# Shaping a nanobody against 7,8-dihydroneopterin aldolase

A glutamine projects from a helix of 7,8-dihydroneopterin aldolase, a folate-pathway enzyme taken here from a Chlamydiota bacterium. Its amide can both donate and accept hydrogen bonds, making it a natural partner for the backbone of a nanobody loop. All structures and effects described here are predictions from a structural model, plausible but untested by experiment.

Target sequence: MRGIIKIADLKVRCTIGVSSEEREKEQELSIDLDLESNFSKCVTTDAIEDAINYDEVIQLVRQTALSKPFRLLETFASELLHALFESFPVSWAKITVKKPALCAAIELERRR

Starting nanobody: EVQLVESGGGLVQAGGSLRLSCVASGITFKILAMAWYRQPPGNERDWVATILFRTTSYADSVKGRFTVSRDNAKNTLYLQMNSLEPEDTATYYCWDAANQIWGQGTLVTVSS

Co-folded model of the target and the binder:
Amino acid sequence: MRGIIKIADLKVRCTIGVSSEEREKEQELSIDLDLESNFSKCVTTDAIEDAINYDEVIQLVRQTALSKPFRLLETFASELLHALFESFPVSWAKITVKKPALCAAIELERRR
Amino acid sequence: EVQLVESGGGLVQAGGSLRLSCVASGITFKILAMAWYRQPPGNERDWVATILFRTTSYADSVKGRFTVSRDNAKNTLYLQMNSLEPEDTATYYCWDAANQIWGQGTLVTVSS
Repeated sequence: MRGIIKIADLKVRCTIGVSSEEREKEQELSIDLDLESNFSKCVTTDAIEDAINYDEVIQLVRQTALSKPFRLLETFASELLHALFESFPVSWAKITVKKPALCAAIELERRR
Repeated sequence: EVQLVESGGGLVQAGGSLRLSCVASGITFKILAMAWYRQPPGNERDWVATILFRTTSYADSVKGRFTVSRDNAKNTLYLQMNSLEPEDTATYYCWDAANQIWGQGTLVTVSS
């Protein structure tokens, strides 16, 4: 049983931008995640150990955003995708990173 | 409360090596991302290196000379600094992305 975990409108405050002036101001990003995984075991056992833990995903997103000074949303999304595939048993993921103040977004996806 | 304590700074001649340590205590989340920053005299704090899960990244100015690592059992972040140059003179700070806190800093002085 394949399923998709969806996290929508995750708000993250960070400093991201091309110029040092942009990076001096904290910004809010809105992040959507779609994560495909196999639900067969967790739906049988009802055990958190057999599922992708939403709280752990959210912590990974927040810590990635604050892990270093990113210039580009594309770089942030790429590193976040890599960290998701290393940390969780996902088969496909899609990340949308929105910069609401600029009405701009990027979307990145990867299949294992 | 979470605290970060850096150590290992000192005076070293150009070409020499130092190893910095950062011990984290009072941890309430799994720490996925930790980083080293440095502040040269009279300048802003600059990013040096990050460890996110198993992935490391480095500022261009230190690539090949500096290595970040950590010991999760001891909650300790390390920075191995080789082939030191006078331009590496700075106060080095540990950053914990999970709790968004800085250490007190440890001074590294590289003499000609």

Numbering runs sequentially along each chain and follows no antibody scheme. The glutamine is target Q63, and it hydrogen-bonds to the backbone of binder K30, L32 and A33 in CDR1, the first binding loop. CDR2 lies against target T64, S67, K68 and the helix bearing H82 and E86, while CDR3 meets target Q63 and L66.

Each trial modifies the reference, meaning the best design so far, and is judged against it. Every replacement is in the binder.

## Trial 1: Q100R

Q100 in CDR3 rests against target L66. With arginine in its place, predicted binding is improved. R100 keeps that contact, forms a salt bridge with target E26 and hydrogen-bonds to the backbone of target R13. Its length and positive charge probably bring these partners within reach. Q100R is carried forward.

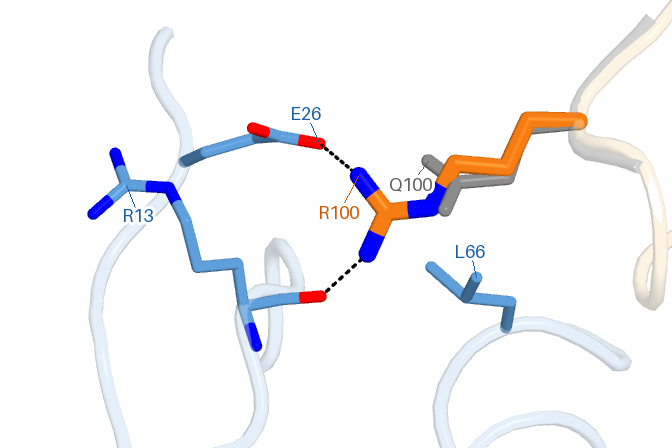
Q100R with target R13, E26 and L66, showing the old side chain in gray, the new one in orange and target residues in blue. The close-ups each come from a single predicted structure, whose polar contacts are dashed; only those that persist from model to model count as bonds in the text.

## Trial 2: A97R

The methyl group of A97, also in CDR3, lies against target Q63 and L66. Arginine here brings a large predicted loss. The model cannot place the new residue reliably, so its contacts are unknown. A long, charged side chain may simply not fit where alanine sits.

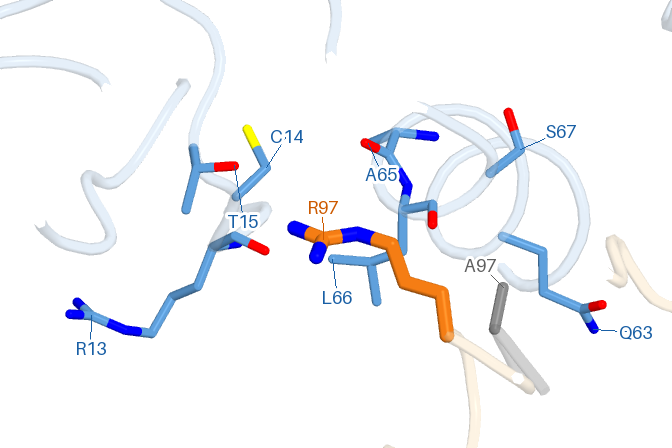
A97R laid onto the reference pose, with target residues including R13, Q63, L66 and S67.

## Trial 3: L52I/R100S

L52 in CDR2 touches target T64, while binder R100 engages target R13, E26 and L66. The double replacement comes out behind in the prediction. I52 meets target T64 and S67, but S100 only grazes L66, and binder A33 loses its contact with S67. Giving up the arginine's polar interactions is a plausible cause, although the branched isoleucine may also contribute.

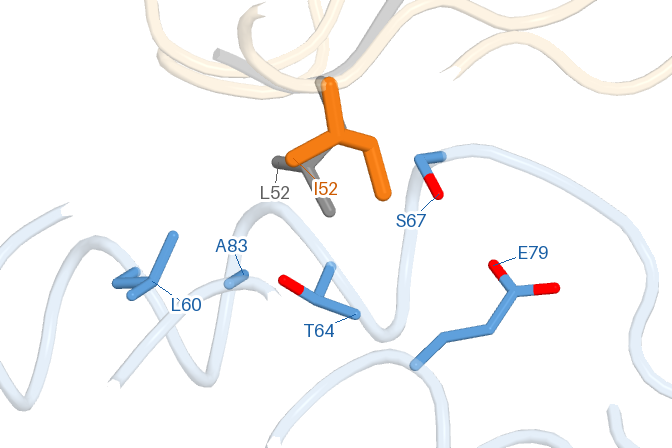
L52I with target L60, T64, S67, E79 and A83.

## Trial 4: A97S

Serine adds a hydroxyl to binder A97, which contacts target Q63 and L66. Computed binding goes down. S97 retains both contacts and even gains a hydrogen bond to the L66 backbone. That bond may not repay the cost of stripping water from the hydroxyl and fitting it into a tight space.

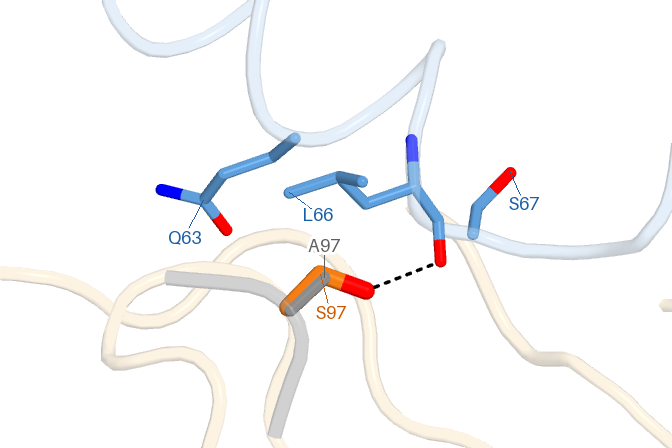
A97S beside target Q63, L66 and S67.

## Trial 5: T50M

T50 in CDR2 sits against target S67 and hydrogen-bonds to its backbone. Methionine is predicted to diminish binding sharply. M50 touches target S67 and K68 but lacks the hydrogen bond.

Contacts also shift elsewhere. Binder Y37 and W47 bond to the S67 backbone, and binder K30 trades its backbone bond to target Q63 for a salt bridge with target E56. Binder L32 and A33 lose contact with target L60 and S67, respectively. The longer side chain seems to reseat the nanobody, at a cost the new bonds do not cover.

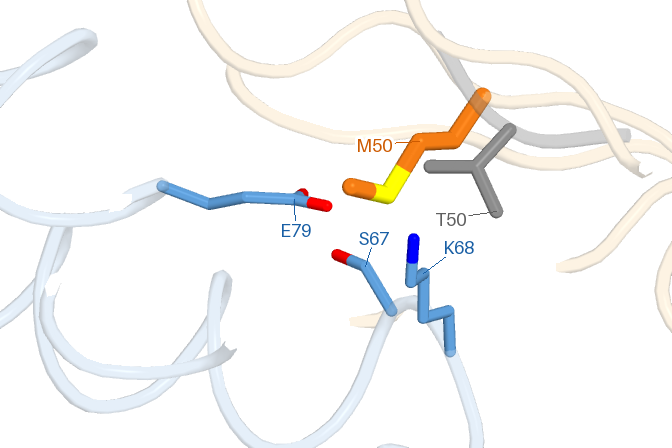
T50M with target S67, K68 and E79.

## Trial 6: L32P/S57Y

Binder L32 touches target L60 and Q63 and bonds to Q63 through its backbone, while S57 in CDR2 hydrogen-bonds to target K68. The pair of replacements falls far behind in the prediction, and neither new residue has a dependable position. Proline restricts the backbone and removes its amide hydrogen, which could disturb CDR1, but the bulky tyrosine could also be responsible.

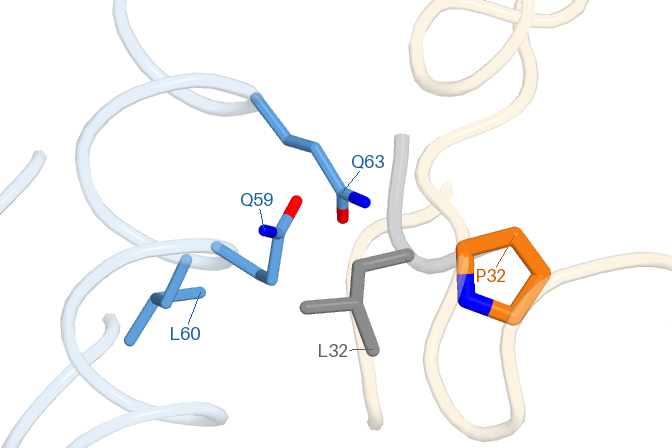
L32P near target Q59, L60 and Q63.

## Trial 7: A97K

Lysine takes the place of binder A97, next to target Q63 and L66. Predicted binding is greatly reduced, and the placement of K97 is uncertain. As with arginine, the likely difficulty is accommodating length and charge so close to the target helix.

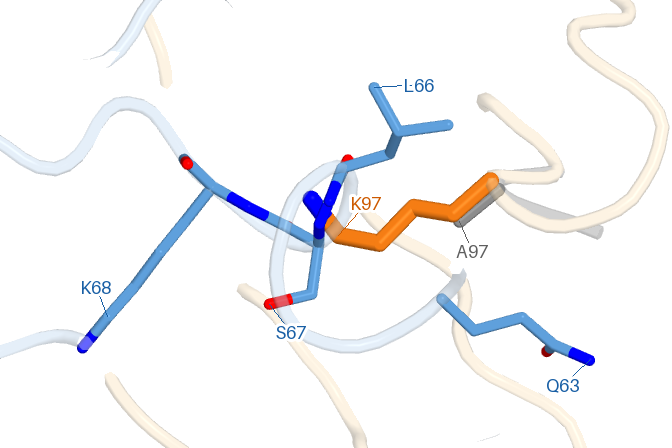
A97K laid onto the reference pose, with target Q63, L66, S67 and K68.

## Trial 8: A97M

Methionine puts a long, uncharged side chain where binder A97 meets target Q63 and L66. The result is a large predicted loss, with no trustworthy geometry for M97. Charge cannot account for this case, so size becomes the simplest explanation shared by the replacements at this position.

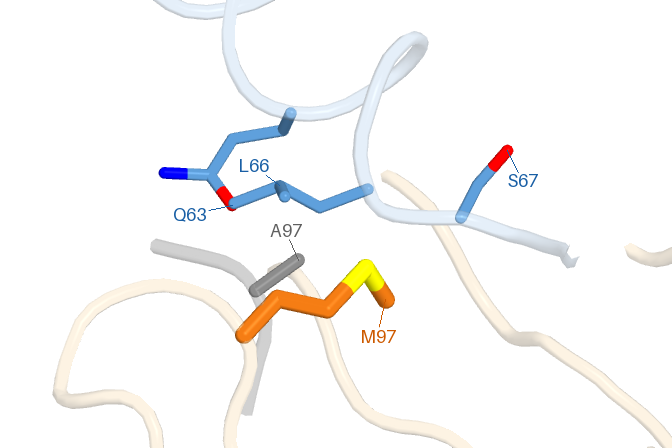
A97M with target Q63, L66 and S67.

## Trial 9: L32Y

Binder L32 lies on target L60 and Q63, with its backbone bonded to Q63. Tyrosine is predicted to boost binding. Y32 preserves these interactions and extends to target Q59, which binder F29 now touches as well. The broad ring probably covers more of the helix without disturbing the loop's backbone. The reference now carries L32Y/Q100R.

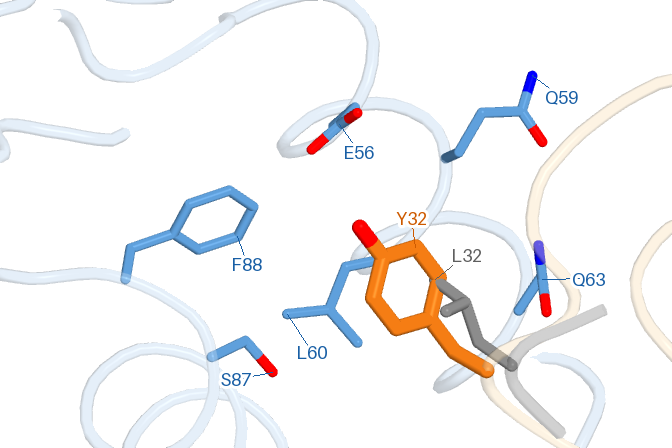
L32Y with target E56, Q59, L60, Q63, S87 and F88.

## Trial 10: L52F

In this reference, binder L52 nestles against target T64 and A83. With phenylalanine, computed binding goes down steeply. F52 adds a contact with target L60, and binder F53 shifts from target E86 to L60 and A83. Meanwhile, binder Y32 loses target Q59, and binder T55 loses its hydrogen bond to target H82. The ring appears to make room for itself at its neighbors' expense.

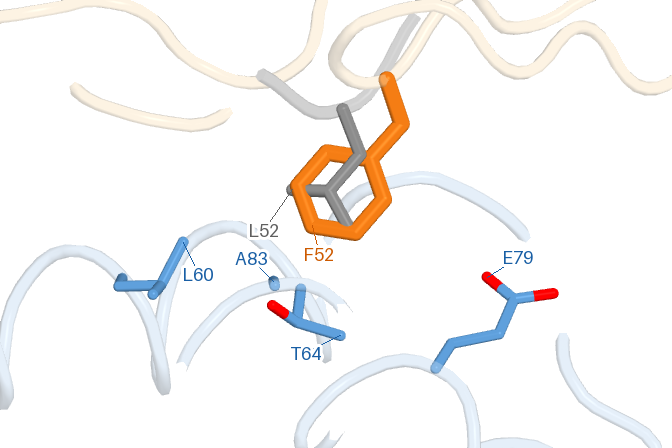
L52F among target L60, T64, E79 and A83.

## Trial 11: S57T

Threonine adds a methyl group to binder S57, the hydrogen-bond partner of target K68. Predicted binding is essentially unchanged. T57 only brushes target K68 and E79, which suggests that the serine's bond contributes little, perhaps because water competes for it. The reference keeps S57.

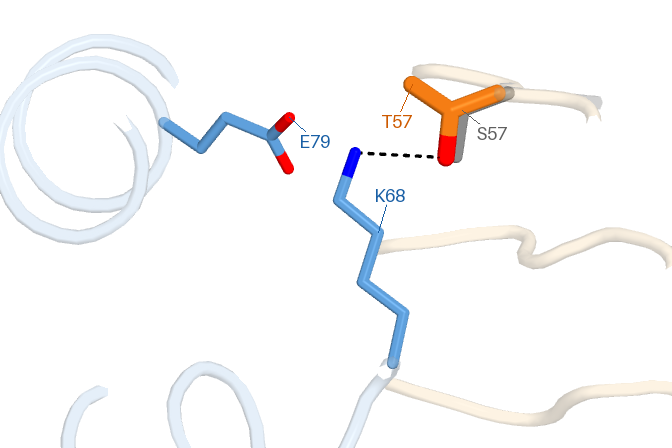
S57T beside target K68 and E79.

## Trial 12: S57T/A98F

Binder S57 bonds to target K68, and A98 in CDR3 touches target Q63. Replacing them together gives a predicted loss. T57 again skims target K68 and E79. F98 reaches target Q59 as well as Q63, but binder R100 loses its bond to the backbone of target R13. Since S57T alone is neutral, the phenylalanine is the likelier cause, possibly because it displaces CDR3.

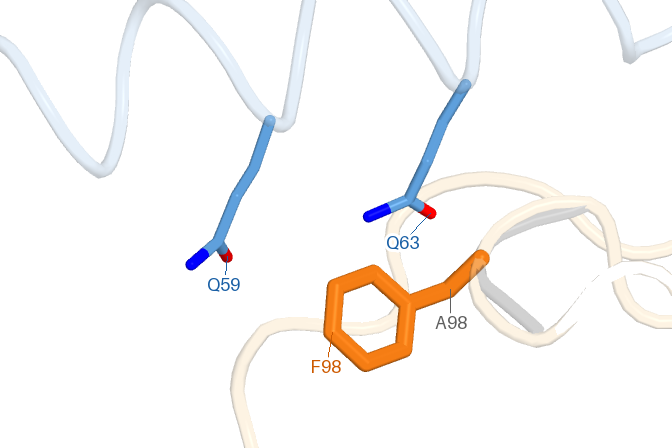
A98F with target Q59 and Q63.

## Trial 13: K30Q/S57W

Binder K30 bonds through its backbone to target Q63, and binder S57 bonds to target K68. This variant comes out far behind in the prediction. Neither new residue can be located with confidence, so contacts offer no explanation. Both trials with an aromatic residue at binder position 57 fare poorly, hinting at crowding, but each includes another replacement.

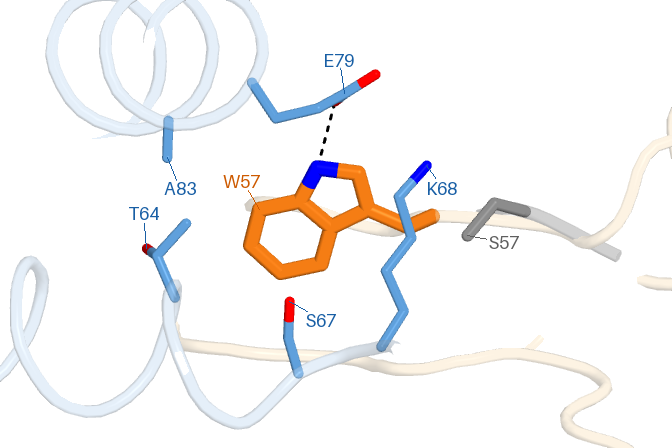
S57W with target T64, S67, K68, E79 and A83.

## Trial 14: R54Y

R54 in CDR2 forms a salt bridge with target E86 in the reference. Tyrosine reduces predicted binding. Y54 makes no persistent contact with the target, so the replacement apparently gives up a favorable charge pairing and supplies nothing in return.

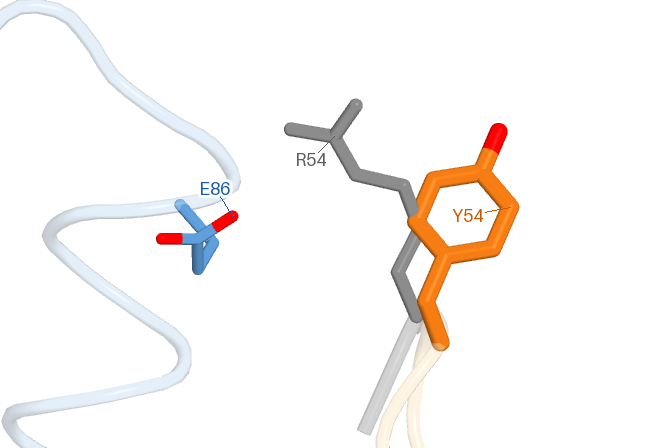
R54Y with target E86.

## Trial 15: A98L

Leucine enlarges binder A98, which leans on target Q63. Computed binding goes down. L98 still touches only Q63, so the contacts do not explain the result. Taken with the A98F variant, it suggests that extra bulk sits awkwardly in this part of CDR3.

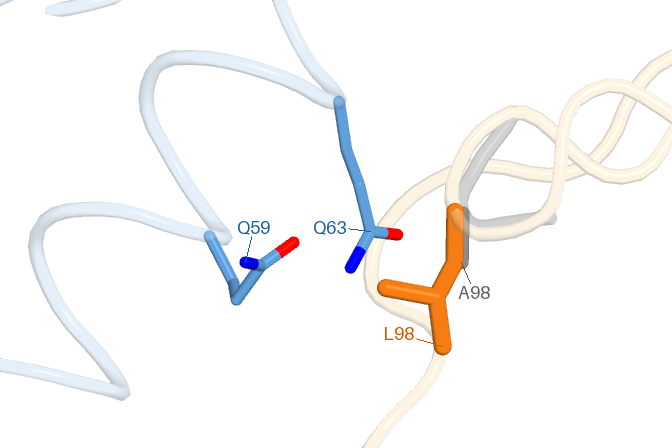
A98L near target Q59 and Q63.

## Trial 16: F53V/R54K

Binder F53 rests on target E86 and S87, while its neighbor R54 pairs with the charge of E86. The double replacement comes out ahead in the prediction. V53 contacts target A83 and E86, K54 only grazes E86, and binder R100 loses its bond to the backbone of target R13.

The contacts do not readily account for the gain. Valine may fit the helix more comfortably while lysine keeps a positive charge near E86, but neither replacement is tested alone. Both enter the reference.

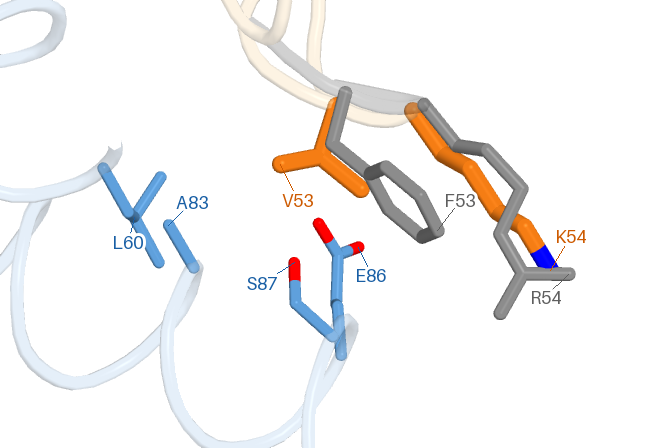
F53V/R54K with target L60, A83, E86 and S87.

## Trial 17: S57T/W95Q

Binder S57 bonds to target K68, and W95 in CDR3 bonds to the backbone of target L66. A large predicted loss follows their replacement. T57 makes only glancing contact with K68, Q95 finds no steady partner, and binder A97 loses contact with target Q63. S57T is neutral in the earlier reference, which points to W95Q. The rigid indole probably both positions a hydrogen bond and supports the loop.

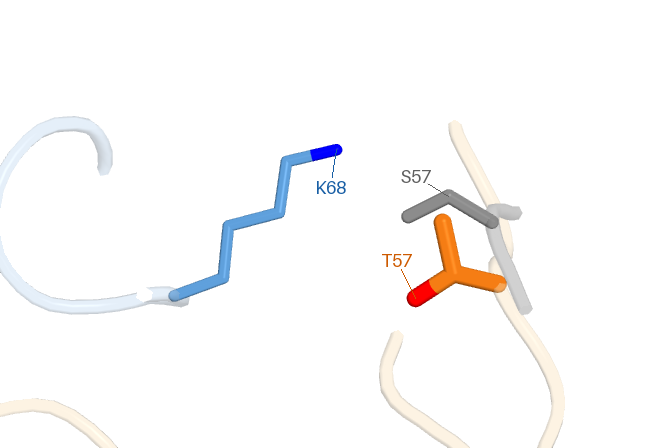
S57T with target K68.

## Trial 18: F29Y/Y32W

In CDR1, F29 touches target Q59, while Y32 covers target Q59, L60 and Q63. Enlarging both side chains leaves predicted binding about level. W32 keeps the tyrosine's contacts, including the backbone bond to Q63, and adds target E56, whereas Y29 scarcely reaches Q59. The effects may cancel, or both may be small. Neither replacement is retained.

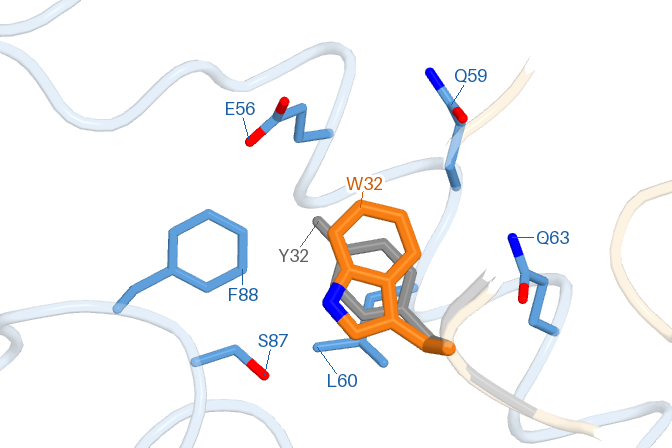
Y32W with target E56, Q59, L60, Q63, S87 and F88.

## Trial 19: A97M

Binder A97 still meets target Q63 and L66, and methionine now replaces it in a reference with altered CDR1 and CDR2. Predicted binding is again greatly reduced. This time the model places M97, against target Q63, L66 and S67. However, binder A33 loses S67, binder V53 loses target A83, and binder W95 loses its bond to the L66 backbone. Losses across all three loops suggest that the larger side chain acts as a wedge.

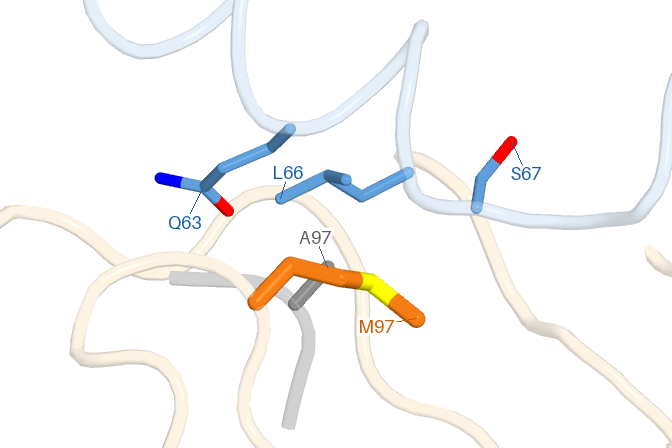
A97M beside target Q63, L66 and S67.

## The resulting design

The best design is L32Y/F53V/R54K/Q100R, the reference since trial 16. It comes out far ahead of the starting nanobody in the prediction, and its interface is modelled with confidence.

Final sequence: EVQLVESGGGLVQAGGSLRLSCVASGITFKIYAMAWYRQPPGNERDWVATILVKTTSYADSVKGRFTVSRDNAKNTLYLQMNSLEPEDTATYYCWDAANRIWGQGTLVTVSS

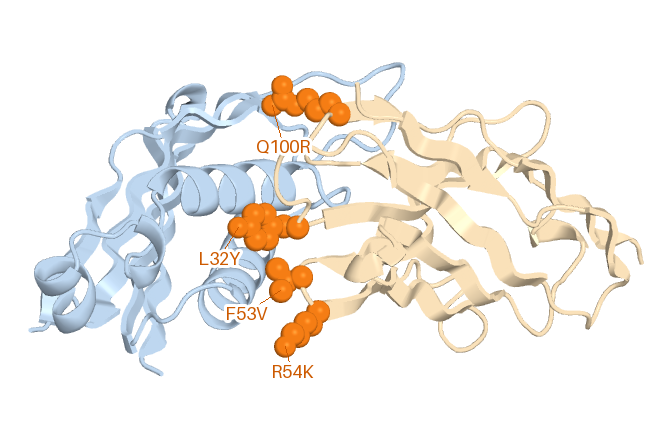
The whole final complex, with the target in pale blue, the binder in pale orange and the side chains of L32Y/F53V/R54K/Q100R as orange spheres.

## What this target wants from a binder

The predictions favor a close fit along the target from Q59 to S67, secured by hydrogen bonds between side chains and backbone. Target Q63 engages the backbone of binder residues 30, 32 and 33, while binder T50 and W95 engage the backbone of target S67 and L66, respectively. That threonine and tryptophan are best kept. Nearby, framework W47 of the binder covers target K68 and P69.

The favored side-chain size depends on location. Binder position 32 benefits from tyrosine, and tryptophan is tolerated there alongside F29Y. Position 97 favors alanine over every alternative tried, even serine, and position 98 also does best with alanine. At position 52, leucine appears to suit the space by target T64 and A83.

Toward the edges, the predictions favor binder V53 and K54 as a pair near target A83 and E86, with binder T55 hydrogen-bonding to target H82 and E86. Arginine is preferred at binder position 100, although its only clear contact in the final model is with target L66. Binder position 57 accepts serine or threonine.

The predictions argue against long or bulky side chains at binder positions 50, 97 and 98, phenylalanine at 52 and tyrosine at 54. Proline at 32 and aromatic residues at 57 are suspect, on the evidence of paired replacements only. An added contact is no assurance of a predicted gain, especially when existing contacts give way to make room for it.